Target, fungal H/ACA ribonucleoprotein complex subunit 2: MAKEKKSKSVETSEEVEVHPDAISPIAKPMAEKKLSKKLLKVVKKASKKKHVKRGVKEVVKGLRKGEKGLVVFAGNVSPMDVMCEDASVPYCFVQSKEELGTAASTKRPTSVVMIVPGGKTGKDDLEDYKEVYDECFKTVKGLEIEA

Starting binder, a 94-residue minibinder: QLIEIIERRIYRIIMRLFLEFTYNYVRQLRKQYGIDDDDDDDDDDDVYTDYMYYYYEDDGGDDDDSEYAREVRNYFYYMHNIFMNIYYILVRLL

This is the structural model for those sequences.
Amino acid sequence: MAKEKKSKSVETSEEVEVHPDAISPIAKPMAEKKLSKKLLKVVKKASKKKHVKRGVKEVVKGLRKGEKGLVVFAGNVSPMDVMCEDASVPYCFVQSKEELGTAASTKRPTSVVMIVPGGKTGKDDLEDYKEVYDECFKTVKGLEIEA
Amino acid sequence: QLIEIIERRIYRIIMRLFLEFTYNYVRQLRKQYGIDDDDDDDDDDDVYTDYMYYYYEDDGGDDDDSEYAREVRNYFYYMHNIFMNIYYILVRLL
């Protein structure tokens, strides 16, 4: 069977906004406009230095190898949020797959990106985005539901 | 606040069970299709990434229409929905 309706494609379906929320604990926390802009800015800058993993496969591999950073979702990616929690990697949702993809240097809609500050080695230059990244990281950690 | 914490814990438990069932199913499916498990260190492929890849990402890099890929996508689609429905039922009891 094909995905339910293109799976993550919402196409203005009955589920109003992307997630009619009351039924979706999986789209939390959702970034407000200000935080979303900061997140996309960090993704863009980190992507230029190739400090970003994009797509489910790369991100899941990184989490399983113990890489740390900040994950940004744009869409229904359950249960990757639980994988992030198990790996103690903070995560947050933004609303547009297209904007996330553009920030990650691709023309395709993208449902998940992981910022790995400093790259694979953790030692690459991250000066361009470190300050905003640290702000985003701290803000996202403060949005966690479970203590 | 307390209710939200409980709902999140139930969600985590349900999704962890789903992941365990999916792992076992995909592992068996890989054997059926001749995909060796001792590929564990080559290409960094993992049973977990197979089903997540086929369900969540069009930009995963391949337009795999193989029978294997369809079975993984179908399993994830239907089984994830079942586990989410169980979650929603449990939450309504709160």

The site centred on the target's Ser78–Pro79 loop and the following helix, which offered nonpolar Met80, Val82 and Met83 beside acidic Asp81, Glu85 and Asp86. The binder's first helix met these acids with arginines, its second reached toward the target's basic stretch from Lys57 to Lys65, and its third lay by the loop. All structures and outcomes here were computed, and nothing was measured in a laboratory. The best design at each step served as the template.

## Mutant 1

D43Q raised computed binding and became the template. Neither Asp43 nor Gln43, in helix 2, touched the target steadily, and the binder's Glu57 lost its packing on target Val56. Removing a charge from a very acidic segment may have helped, but the contacts did not explain the gain.

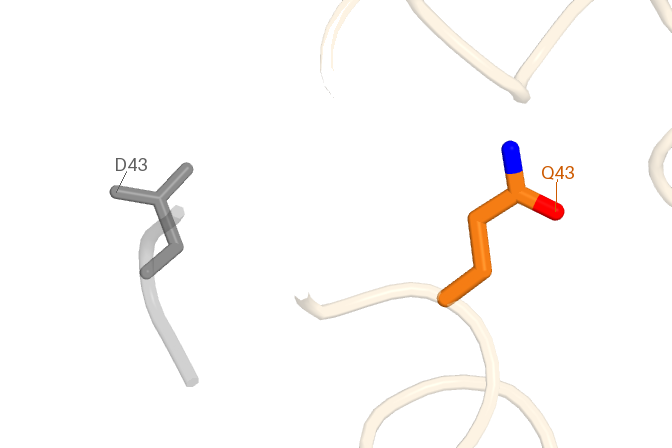
D43Q, with the old binder overlaid on the new pose and no target residue near enough to draw; close-ups show old side chains gray, new ones orange and target residues blue. Only one of the repeated predictions is pictured each time, with dashes for its possible hydrogen bonds; the text goes by what most predictions agree on, which may be fewer bonds.

## Mutant 2

Y11H+Y48N was predicted to bind far more weakly. Tyr11, in helix 1, had packed against target Ile26, Asp81 and Val82 while hydrogen-bonding to Ser78 and Asp81. Histidine kept only Ile26, the pose shifted, and the binder's Arg8 lost its salt bridge to target Asp81. Asn48 still met target Arg64, so the shorter reach at position 11 seemed the likelier cause.

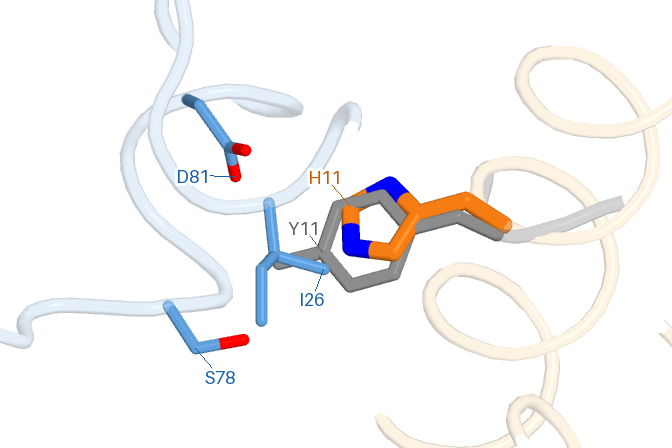
Y11H near target Ile26, Ser78 and Asp81, with the old binder overlaid on the new pose.

## Mutant 3

E57G left computed binding about unchanged and was not kept. In this template, the loop residue Glu57 had no steady partner on the target, so glycine apparently had little to lose.

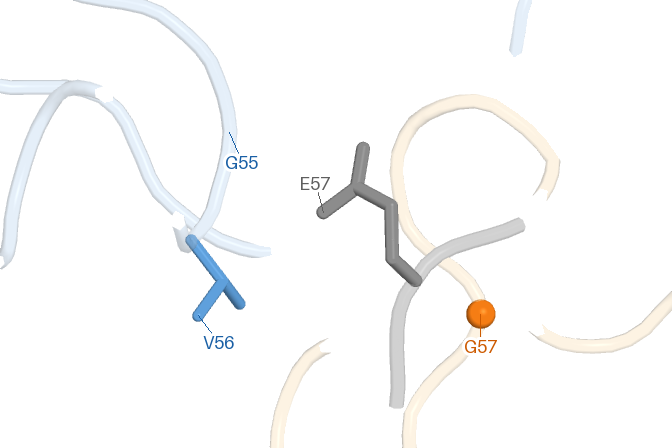
E57G beside target Gly55 and Val56.

## Mutant 4

M52F scored level with the template and was set aside. From helix 2, phenylalanine covered the same nonpolar patch as methionine: target Val56, Val60, Pro79, Met80 and Met83. Either large hydrophobic side chain seemed to suit it.

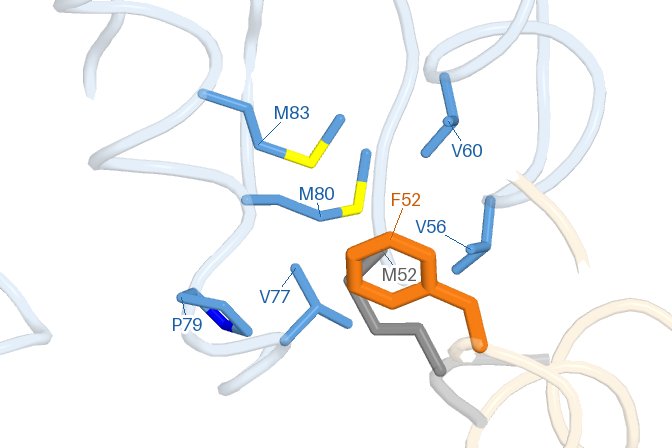
M52F among target Val56, Val60, Pro79, Met80 and Met83.

## Mutant 5

With M15V+D44E+Y51L+Y56Q, computed binding went down. Tyr56 had packed on target Val56 and Val77 and hydrogen-bonded to the Ser78 backbone, whereas glutamine only grazed Val56. Val15 retained target Pro79 and Val82, Leu51 gained Pro79, and Glu44 had no steady partner. The pose shifted, plausibly through loss of the tyrosine, though no substitution was tested alone.

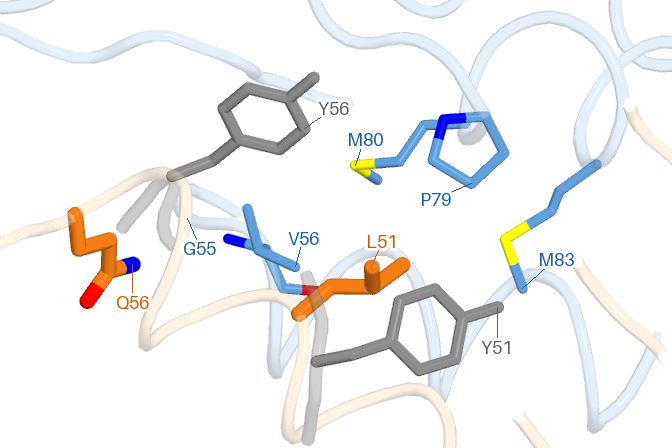
Y56Q and Y51L near target Val56, Pro79 and Met83, with the old binder overlaid on the new pose.

## Mutant 6

L19M+Y51M+M52F+R92K was predicted to bind more tightly and became the template. In helix 1, Leu19 had touched only target Pro79, while the longer methionine also reached Val82 and Met83. Phe52 held the same patch as before, and neither Met51 nor Lys92 made steady contact. Wider nonpolar coverage by Met19 was a reasonable explanation, but it was not isolated.

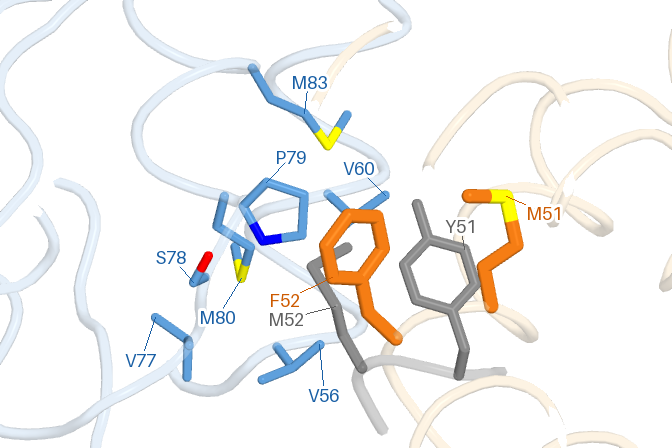
M52F and Y51M near target Val56, Val60, Pro79, Met80 and Met83.

## Mutant 7

T22M made no real difference to computed binding and was dropped. Neither side chain at this helix 1 position engaged the target, so the added hydrophobic surface apparently went unused.

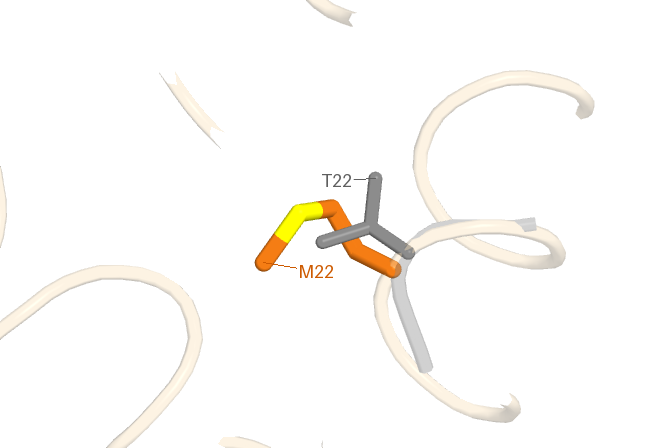
T22M, with no target residue near enough to draw.

## Mutant 8

Computed binding went up with T49V+E57G, and both substitutions were carried forward. Val49, in helix 2, packed on target Lys57, Val60 and Lys61, as threonine had. Trading a hydroxyl for a methyl may have suited that valine and the aliphatic stems of the lysines. Gly57 gave up glutamate's packing and hydrogen bond to the target Val56 backbone. Its earlier neutrality pointed toward T49V, although Glu57 had lacked those contacts in that template.

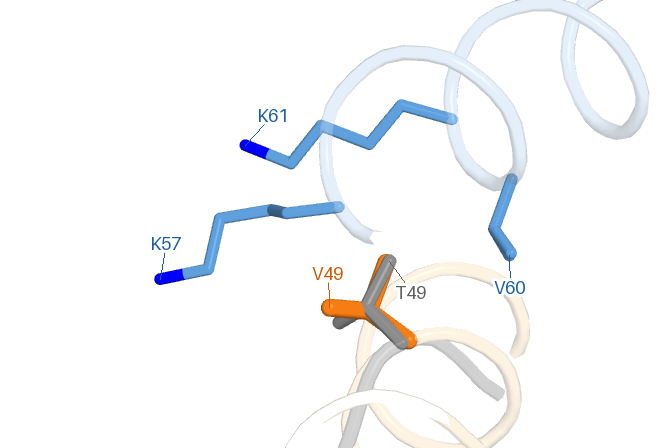
T49V against target Lys57, Val60 and Lys61.

## Mutant 9

I5W+M15Y scored far below the template. In helix 1, Ile5 had packed on target Ile145, which tryptophan merely brushed. Tyr15 kept target Pro79 but lost Val82. Both rings may have been too bulky for these surfaces, and their effects could not be separated.

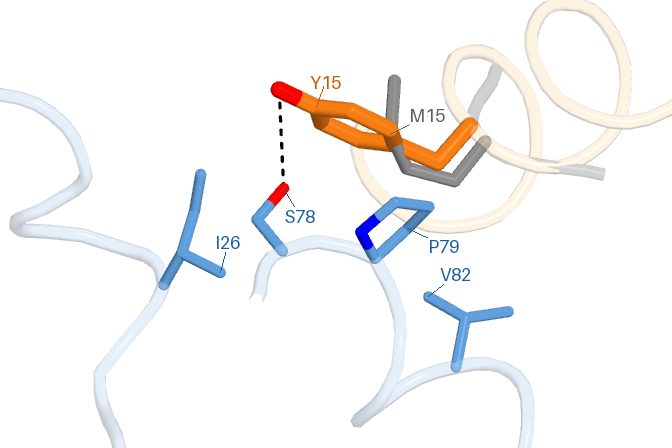
M15Y near target Ile26, Ser78, Pro79 and Val82.

## Mutant 10

R16S was predicted to bind about as well as the template, which stayed in place. Serine could not reproduce Arg16's salt bridge to target Asp86, but the binder's Arg12, one helical turn away, took up that partner and probably compensated.

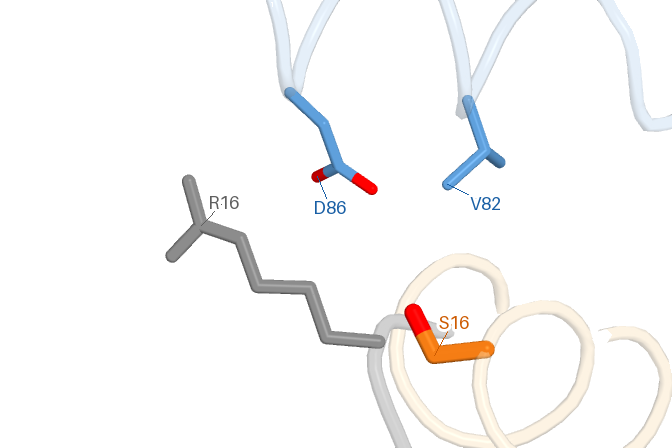
R16S near target Val82 and Asp86.

## Mutant 11

For Y11I+F76N, computed binding fell sharply. Ile11 held none of tyrosine's contacts, and Asn76, in helix 3, lost phenylalanine's packing on target Pro79. The pose shifted and the bridge from binder Arg8 to target Asp81 broke again. Both substitutions removed rings from around the central loop, so either could have contributed.

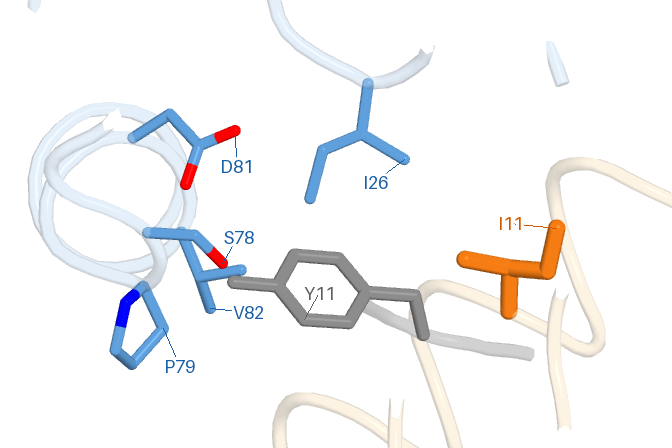
Y11I near target Ile26, Ser78, Pro79, Asp81 and Val82.

## Mutant 12

Y48Q scored on a par with the template and was not adopted. Glutamine, in helix 2, still packed on target Arg64 but lost Met83, suggesting that this ring was dispensable.

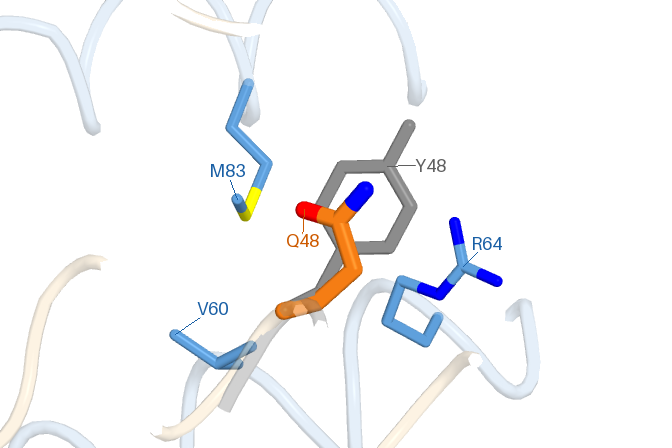
Y48Q near target Val60, Arg64 and Met83.

## Mutant 13

F76L was predicted to bind more weakly. Phe76 had packed on target Pro79, and leucine made no steady contact. Aromatic faces sit well against proline rings, and hydrophobicity alone seemed insufficient here. The bridge from binder Asp45 to target Lys65 also went, but it had vanished without penalty in the previous mutant.

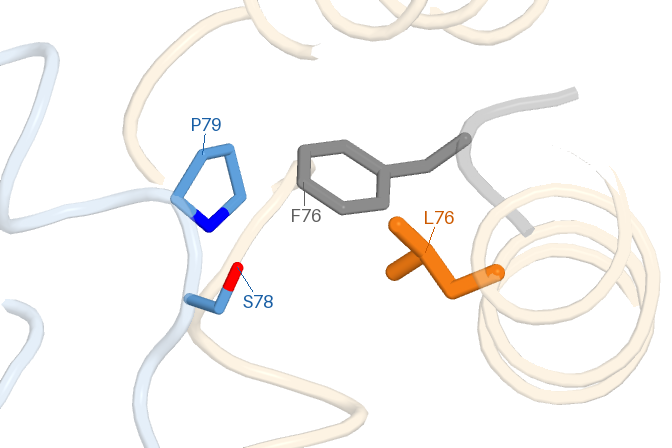
F76L beside target Ser78 and Pro79.

## Mutant 14

R8L+Y11F+D44E+Y87L lowered computed binding. Leu8 packed on target Ile145 and Ala147 but gave up arginine's salt bridges to Asp81 and Glu85 and its hydrogen bond to Tyr91. Phe11 preserved tyrosine's packing without the hydrogen bonds to target Ser78 and Asp81. Glu44 gained a bridge to target Arg64, and Leu87 touched target Ile23, but these apparently could not offset the lost polar network.

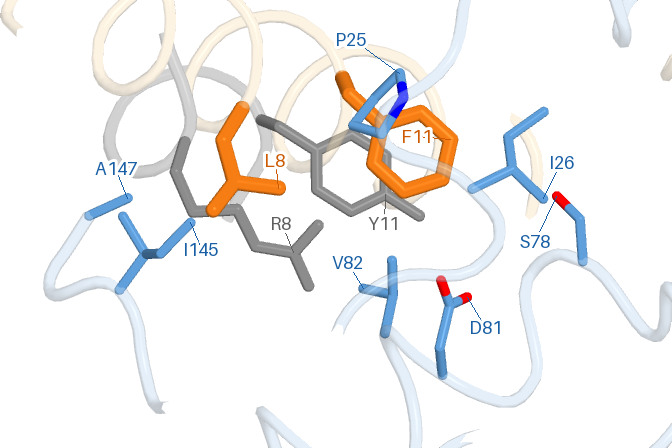
Y11F and R8L near target Ile26, Ser78, Asp81, Val82 and Ile145.

## Mutant 15

With Y48I, computed binding held steady, and the template was retained. Like glutamine, isoleucine kept target Arg64 and lost Met83, so this position appeared to accept polar and nonpolar side chains alike.

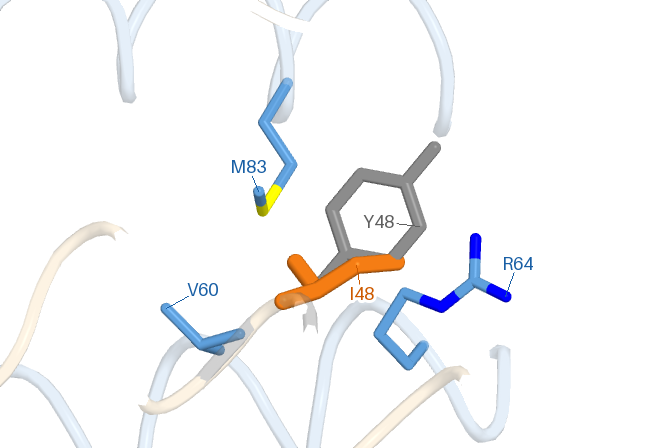
Y48I near target Val60, Arg64 and Met83.

## Mutant 16

Y11V+R12D+D42E+F52I was predicted to bind much more weakly. Val11 kept only target Ile26. Asp12 replaced a salt bridge to target Glu85 with a nearby like charge, and Glu42 lost the loop's bridge to target Lys65. Ile52 still covered most of its patch. The lost tyrosine and the charge repulsion were the likeliest causes, though neither was isolated.

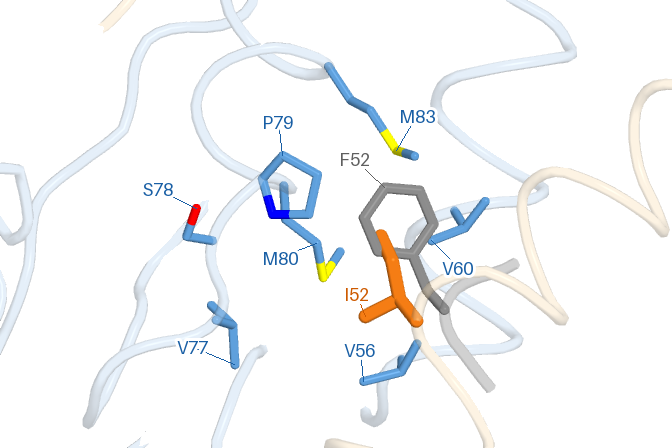
F52I among target Val56, Val60, Pro79, Met80 and Met83.

## Mutant 17

D42N+F52A scored below the template, and the pose shifted. Neutral Asn42 lost the bridge to target Lys65. Ala52 touched only target Val56, abandoning Val60, Pro79, Met80 and Met83. Alanine was probably too small for the patch, although the lost charge may also have mattered.

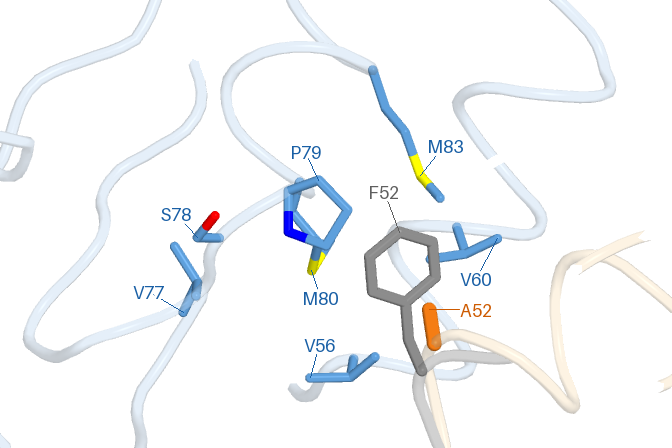
F52A near target Val56, Val60, Pro79, Met80 and Met83.

## The final design

Mutant 8 was the best overall, carrying L19M+D43Q+T49V+Y51M+M52F+E57G+R92K. It scored far above the starting binder, with a confidently predicted interface.

Final sequence: QLIEIIERRIYRIIMRLFMEFTYNYVRQLRKQYGIDDDDDDDQDDDVYVDMFYYYYGDDGGDDDDSEYAREVRNYFYYMHNIFMNIYYILVKLL

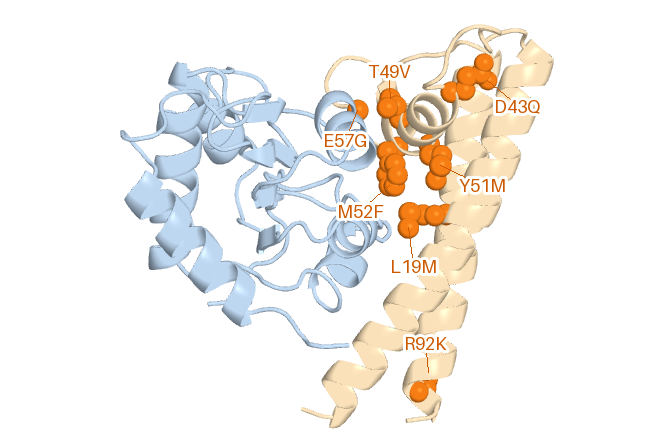
The final complex, with the target pale blue, the binder pale orange and side chains that differ from the start as orange spheres.

## What the target wants

The predictions favored nonpolar cover over target Pro79, Val82 and Met83, supplied by binder Met15, Met19, Phe76 and a large hydrophobe, methionine or phenylalanine, at 52. Phe76 had the most direct support, since replacing it alone lowered computed binding. Valine at binder position 49 appeared to suit target Val60 and its flanking lysines.

Around that core, the models favored binder Tyr11, whose ring and hydroxyl served target Ile26, Ser78 and Asp81, and binder Tyr56 against the Ser78 backbone. Every mutant replacing either scored lower, though always with other substitutions present. Binder Arg8 and Arg12 complemented the target's acidic helix, while binder Asp42 and Asp45 faced target Lys65.

Binder positions 16, 22 and 48 tolerated the single changes tried. The predictions argued against shrinking the aromatic anchors, combining bulky rings at binder positions 5 and 15, stripping the polar contacts to target Asp81, or placing an acid beside target Glu85.